User: The target is a DUF6883 domain-containing protein.

Target sequence: MLFPFAEKAFIDDKKLVGYCLSETHITDKHKARVFKAALGITADNYLILKEAISTAVLIEDATFSGANAQGELYVVDFILTYKARQASIRSAWIIHFGESFPRLVSCYVNE

Starting minibinder: DVRIAVYGDVSEEEVKRLRELFKKYEEELKKLGLEIIGALIVKEGGLIIVAIVFRYKGKILIVAAKDDPKKSEPVNMAEKIIEDVIKAYQ

Predicted complex (target, then binder):
């Protein structure tokens, strides 16, 4: 199913850099190391990842993956190629109860 | 119909050239089981980003490139992406 209001999908740049691409974050640094190793993507060139995620959510069907107290959860998977490197990416999204647009929760390279 | 999203200093002529380019390669890609279904062009902040979305056997493949607008044009970056994908899937 395509996201309703996918064009209004919200990606917080600080969250993307801090949770997915921060090599110094105590709990999330392993995600950042995998992005760097697999695709050469770090906080310094994060816009490539941001734009790839934005493109994927406009085109690919989102898969419902459950709900929590804050809203309904979805995933959008895609294969990203950058600088002749390729990896499968999972982006995780929430639509908060009372809202109609998806917010990016996290993303990571699928092993 | 290919969905092209643009941000920043991207002209209508550049979009037209991209659509012509996608049509040029359409049949060759189809023979390999590939279809271009979307593209994103960003040309702002001293930067060009081109991302092309392919459908391949029910999955999407996004191939992205970044370059300097003083050195590159969106259509040339897109053509290199398409040529590299064709080479990879032959």
């Amino acid at each position: 199913m395509l996201f309703p209001f996918a064009e209004k999908a919200f990606i917080d740049d600080k969250k993307l850099v801090g949770y997915c691409l921060s090599e110094t974050h105590i709990t999330d640094k392993h995600k950042a190391r995998v992005f760097k190793a697999a695709l050469g993507i770090t906080a310094d060139n994060y816009l490539i990842l941001k734009e790839a995620i934005s493109t994927a959510v406009l085109i690919e069907d989102a898969t419902f993956s459950g709900a929590n107290a804050q809203g309904e959860l979805y995933v959008v998977d895609f294969i990203l190629t950058y600088k002749a490197r390729q990896a499968s990416i999972r982006s995780a999204w929430i639509i908060h109860f009372g809202e109609s647009f998806p917010r990016l929760v996290s993303c990571y390279v699928n092993e | 119909d290919v969905r092209i999203a643009v941000y920043g200093d991207v002209s209508e002529e550049e979009v037209k050239r991209l659509r012509e380019l996608f049509k040029k390669y359409e049949e060759e890609l189809k023979k390999l089981g590939l279809e271009i279904i979307g593209a994103l062009i960003v040309k702002e902040g001293g930067l060009i980003i081109v991302a092309i979305v392919f459908r391949y056997k029910g999955k999407i493949l996004i191939v992205a490139a970044k370059d300097d607008p003083k050195k590159s044009e969106p259509v040339n970056m897109a053509e290199k992406i398409i040529e590299d994908v064709i080479k990879a899937y032959q």

Expert: Every structure and outcome here comes from computational prediction and scoring of the interface, not from measurement.

User: The first step is I49V, in the binder's third strand. How does it fare?

Expert: It underperforms the starting design in silico. Binder I49 rests against L47 and I48 on a target helix, and with valine the complex has no reliable predicted arrangement. Valine is one carbon smaller, so it may cover this hydrophobic patch less well. The start remains the parent, the design that changes are made on and compared with.

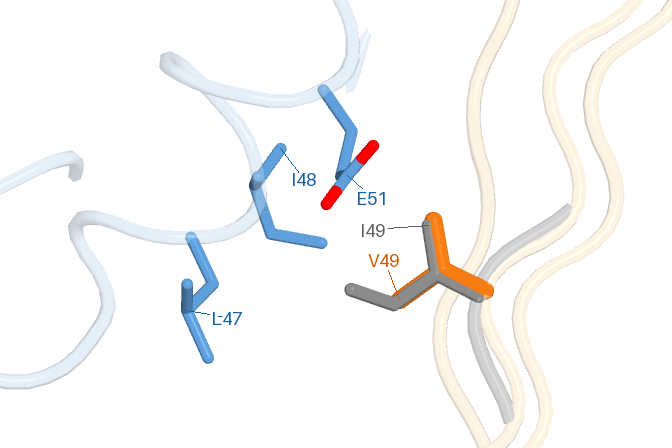
I49V beside target L47, I48 and E51, with the old side chain in gray, the new one in orange and target residues in blue. These views use one predicted model apiece and draw its polar contacts as dashes; some don't hold up in repeat predictions, and the text doesn't count them.

User: What about I60K, in the fourth strand?

Expert: This variant is inferior by the score. Binder I60 lies against target E60 and F78 and makes a backbone hydrogen bond with target I79. The variant cannot be placed with confidence, so lysine's contacts are unknown. This parent may depend on the nonpolar packing that isoleucine supplies.

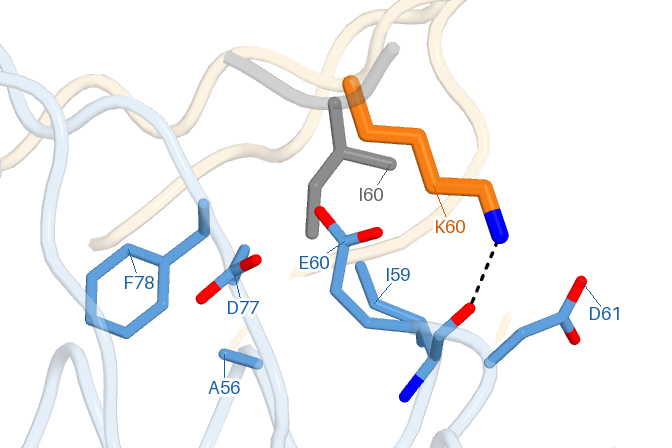
I60K with target I59, E60, F78 and their neighbours.

User: And L40A in the second strand, together with R55K in the third?

Expert: The pair underperforms in silico. In the parent, L40 touches target E51 and R55 forms a salt bridge with target E60. Alanine removes most of a side chain, while lysine keeps the charge but alters its reach and geometry. No dependable binding mode emerges, and either change could be responsible.

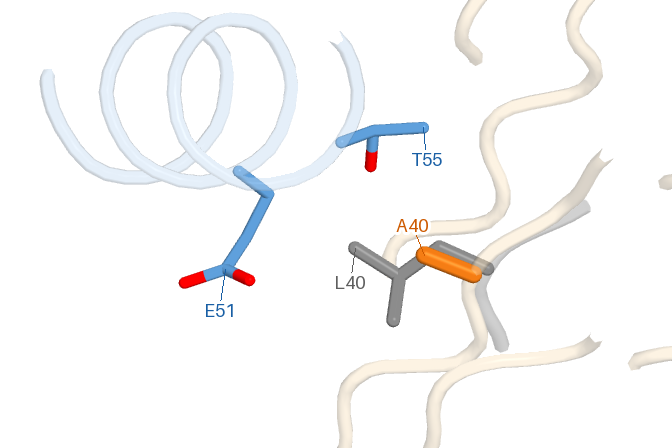
L40A near target E51 and T55.

User: How do V53D in the third strand and I62L in the fourth do together?

Expert: By the score they are inferior to the parent. Binder V53 meets target I59, while binder I62 sits among target A52, A56, F78 and L80. Aspartate would put a charge against a hydrophobic surface, and leucine branches differently from isoleucine. Both are plausible costs, but the variant's placement is uncertain and their effects cannot be separated.

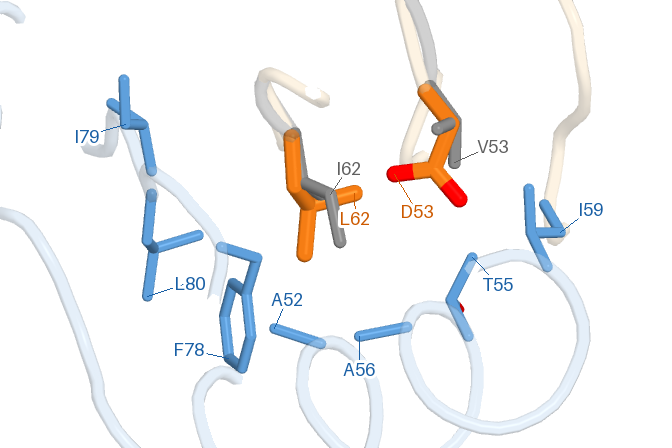
V53D and I62L laid onto the parent's pose, with target A52, A56, I59, F78 and L80.

User: What does I62T do alone?

Expert: It underperforms in silico. Besides filling that hydrophobic pocket, binder I62 pairs its backbone with target I79 and T81, as neighbouring strands do in a sheet. Threonine keeps the branched shape but brings a hydroxyl, which probably suits the pocket poorly. The prediction settles on no clear complex.

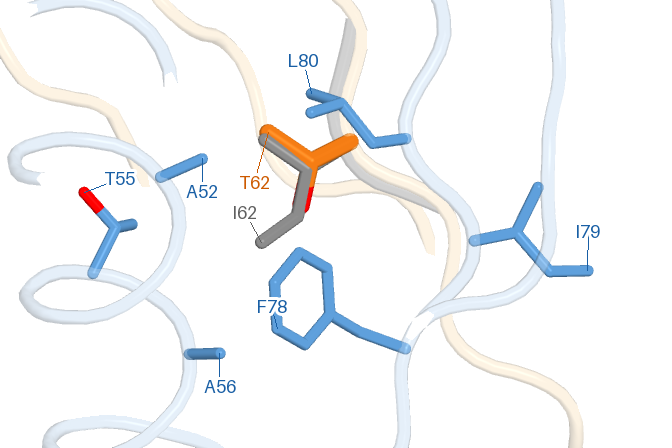
I62T overlaid on the parent's pose, among target A52, A56, F78 and L80.

User: Further along the fourth strand, what comes of K66F?

Expert: The result is inferior by the score. Binder K66 leans on target I48, whereas the phenylalanine variant has no trustworthy docking position. A rigid ring may be harder to accommodate than a flexible chain, though there are no new contacts to confirm that.

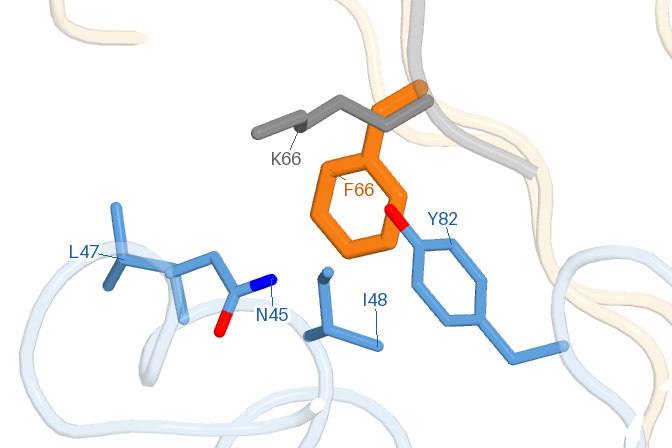
K66F beside target N45, L47, I48 and Y82.

User: What about Y89T, in the binder's second helix?

Expert: In silico, it underperforms. Binder Y89 only grazes target Q86, yet with threonine the binder's placement becomes uncertain. So faint a contact does not explain the result.

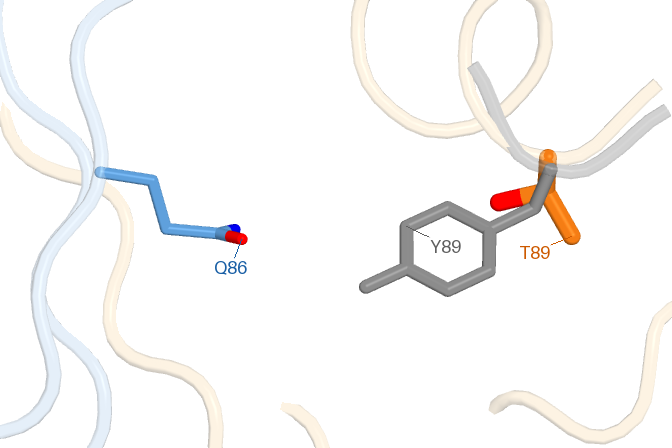
Y89T and target Q86.

User: How does L40K compare with the parent?

Expert: It outperforms the parent in silico by a wide margin and is carried forward. Where leucine simply rests on target E51, binder K40 forms a salt bridge with it, hydrogen-bonds to target S54 and lies against target T55. Lysine seems well matched to this polar helix face, offering a charged tip for the acid and hydroxyl groups and a carbon stem for packing.

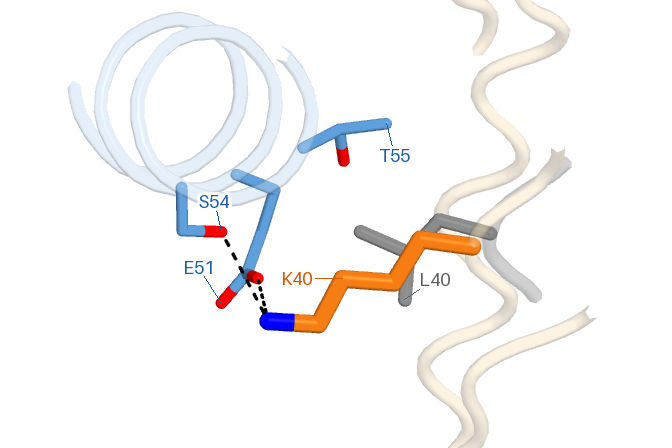
L40K with target E51, S54 and T55.

User: On that parent, what happens with V42Y, in the second strand, plus I62W?

Expert: The combination is far inferior by the score. The binder shifts: its residue 42 leaves target E51 for L2, and its residue 62 gives up the pocket and backbone pairing to touch target E7 and L58. Binder K40 loses its salt bridge and its contact with target T55, and binder I49 loses target I48, although binder V53 picks up target T55. The larger rings probably do not fit the original arrangement, but this step cannot apportion the blame.

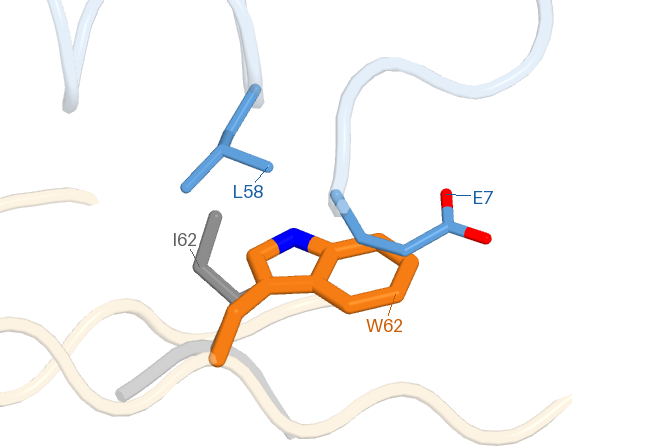
I62W with target E7 and L58, the old binder laid onto the new pose.

User: And I62N?

Expert: It underperforms heavily in silico. The parent's I62 nestles against target A56, F78 and L80, and with asparagine no convincing complex is predicted. An amide needs hydrogen-bond partners, which these nonpolar side chains cannot offer, so burying it is likely to be costly.

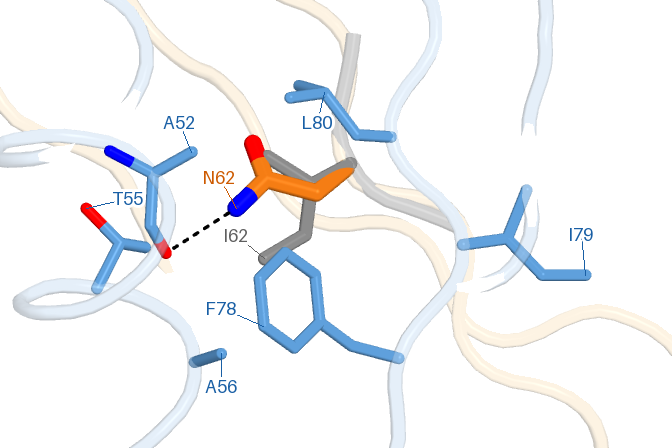
I62N among target A52, A56, F78 and L80.

User: What about I62W without V42Y?

Expert: Alone, it is still far inferior by the score. Isoleucine's pocket contacts and strand pairing give way to an unresolved binding mode. Tryptophan is hydrophobic, so its bulk is the likelier problem. I62W is thus enough for a large loss, while the effect of V42Y by itself remains unknown.

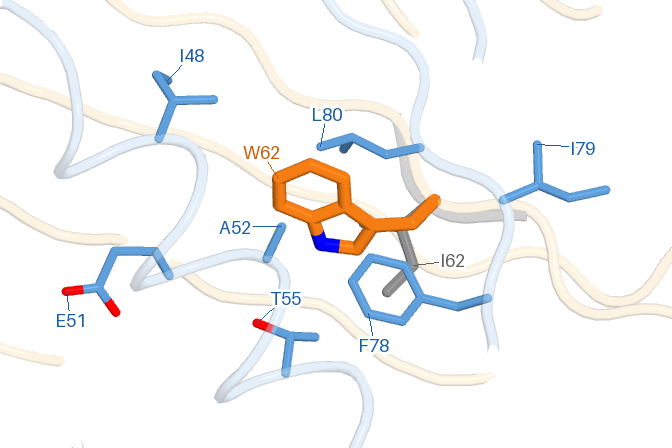
I62W placed on the parent's pose, near target A52, T55, F78 and L80.

User: What does Y7K do, in the binder's first strand?

Expert: It is superior by the score and joins L40K in the parent. Binder Y7 has no consistent contact with the target, but K7 reaches target E51 to form a salt bridge. It also comes near the like charge of target K50, a repulsion that the attraction apparently outweighs. Two binder lysines now engage the same glutamate.

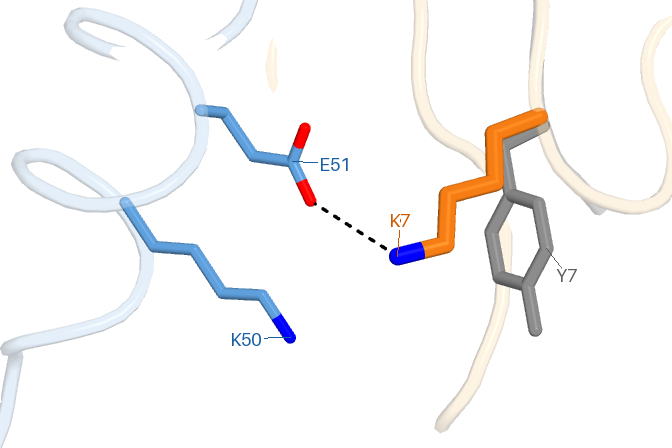
Y7K beside target K50 and E51.

User: With K7 present, how does K40S fare?

Expert: The serine variant underperforms in silico. Binder S40 hydrogen-bonds to target T55, but lysine's salt bridge to target E51 and hydrogen bond to target S54 are gone. Elsewhere, binder E44 comes close to the like-charged target E51, and binder R3 loses its hydrogen bond to the backbone of target L58. It appears that K7 cannot stand in for K40.

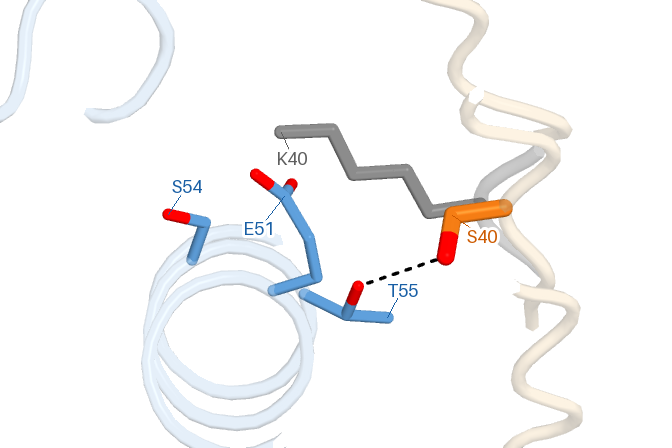
K40S with target E51, S54 and T55.

User: What about I62V?

Expert: It is about level with the parent by the score, so isoleucine stays. Binder V62 keeps the backbone bonds to target I79 and T81 and the packing against F78 and L80, while touching target A52 in place of A56. Binder A51 also gains contact with target T55. Valine resembles threonine in shape, so its tolerance here suggests that polarity is threonine's drawback, although their parents differ.

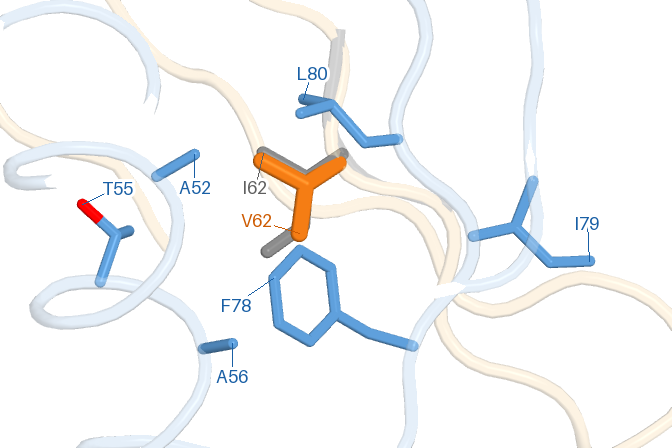
I62V among target A52, A56, F78 and L80.

User: And K40I?

Expert: This change underperforms sharply in silico. Binder I40 merely brushes target E51 and T55, and it can form neither lysine's salt bridge nor its hydrogen bond. Nearby contacts adjust: binder K7 settles against target E51 and away from K50, binder I62 gains target A52, and binder I49 loses target E51. Serine's milder loss fits the idea that this site prefers a polar partner.

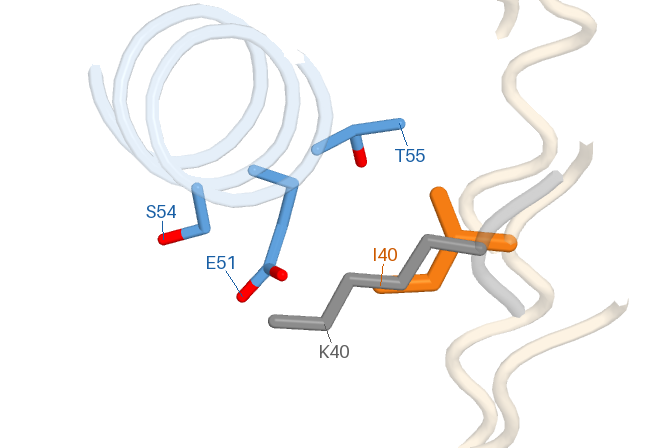
K40I next to target E51, S54 and T55.

User: How do A64Y and K66I, both in the fourth strand, turn out?

Expert: Together they are far inferior by the score. The parent's A64 tucks against target I48 and pairs its backbone with target T81, while its K66 skims target N45, I48 and Y82. The variant has no reliable placement. Tyrosine may crowd the paired strands where alanine fits, but isoleucine could also contribute.

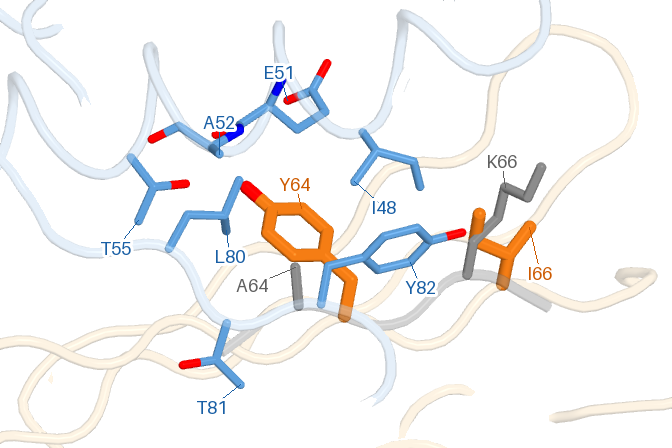
A64Y and K66I with target I48, L80, T81, Y82 and nearby residues.

User: What does K66M give?

Expert: It roughly ties with the parent in silico and is not kept. Methionine turns lysine's glancing contacts into packing against target I48. Meanwhile, binder R3 loses its hydrogen bond to target L58, and binder E44 approaches the negative charge of target E51. These gains and losses may cancel.

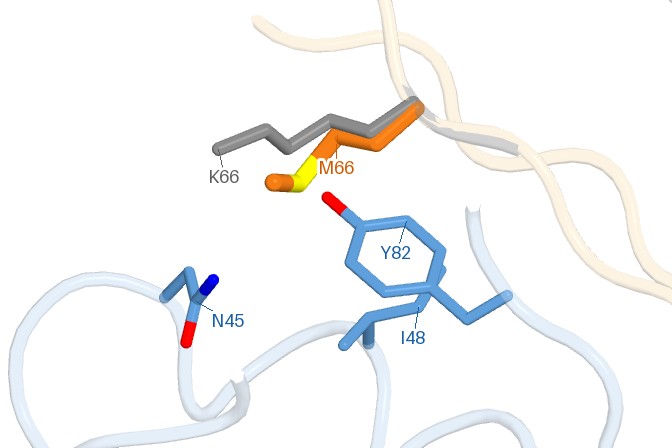
K66M beside target N45, I48 and Y82.

User: And K66D?

Expert: Aspartate outperforms lysine here in silico, so the parent now carries Y7K, L40K and K66D. Binder D66 sits against target I48 and Y82 and hydrogen-bonds to that tyrosine. Since methionine also reaches target I48 without a net gain, the interaction with Y82 is the likelier source of the benefit.

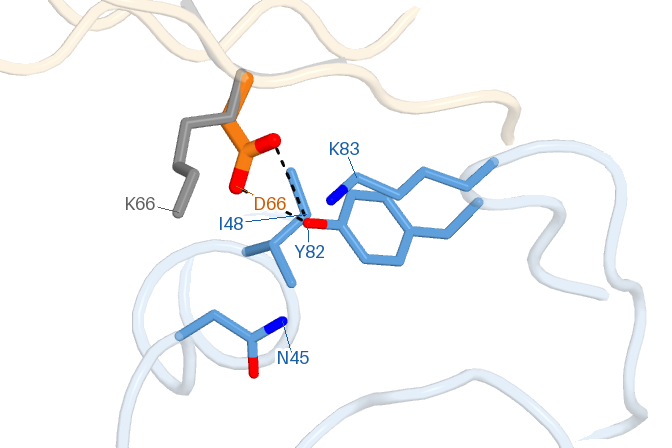
K66D with target N45, I48, Y82 and K83.

User: What happens with R3F, in the first strand, combined with I60K?

Expert: The pair is superior by the score, and both changes are kept. In this parent R3 hardly reaches target E7 and L58, whereas F3 lies against the hydrophobic target residues L58 and I59. Binder K60 keeps contact with target E60, touches target I59 and hydrogen-bonds to its backbone, but lacks isoleucine's backbone bond to target I79. Binder I62 gains target T55, binder I37 loses target I59, and binder K40 loses its hydrogen bond to target S54.

I60K alone underperforms on the starting design. Phenylalanine may offset a cost, or lysine may suit this parent better, so neither change can take the credit alone.

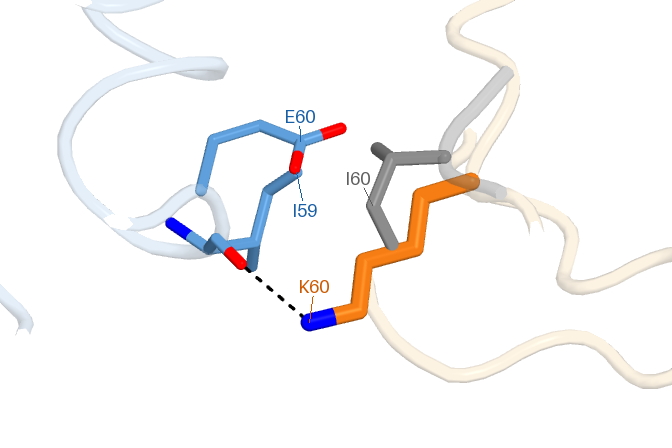
I60K beside target I59 and E60.

User: Which design ranks highest overall?

Expert: The one carrying R3F, Y7K, L40K, I60K and K66D. It far outperforms the start in silico, and its interface is predicted with confidence.

Final sequence: DVFIAVKGDVSEEEVKRLRELFKKYEEELKKLGLEIIGAKIVKEGGLIIVAIVFRYKGKKLIVAADDDPKKSEPVNMAEKIIEDVIKAYQ

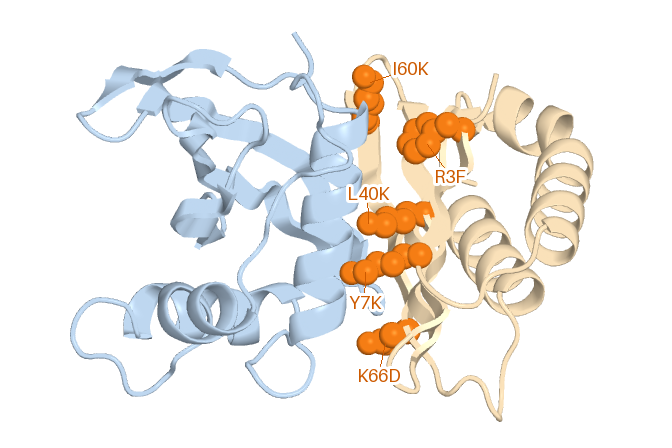
The whole final complex, with the target in pale blue, the binder in pale orange and side chains that differ from the start as orange spheres.

User: What does this target want from a binder?

Expert: The predictions favor a binder strand that pairs with target I79 and T81 through the backbone of binder positions 62 and 64. Position 62 needs a compact, branched hydrophobic side chain, isoleucine or valine, against target F78 and L80. Alanine fits at binder position 64, and aspartate at 66 adds a hydrogen bond to target Y82.

Along the target helix, they favor lysines at binder positions 40 and 7, both paired with target E51, with the larger predicted gain at 40. Nonpolar contacts flank these charges: binder I49 covers target L47 and I48, binder V53 meets target I59, and binder F3 covers target L58 and I59. The support for binder F3 and K60 applies only to the pair.

The predictions argue against polar or very bulky residues at binder position 62, a short or purely hydrophobic residue at 40, trimming I49 to valine, and phenylalanine at 66. A negative charge at 53 and a large ring at 64 also look unfavorable, though each appears only alongside another change.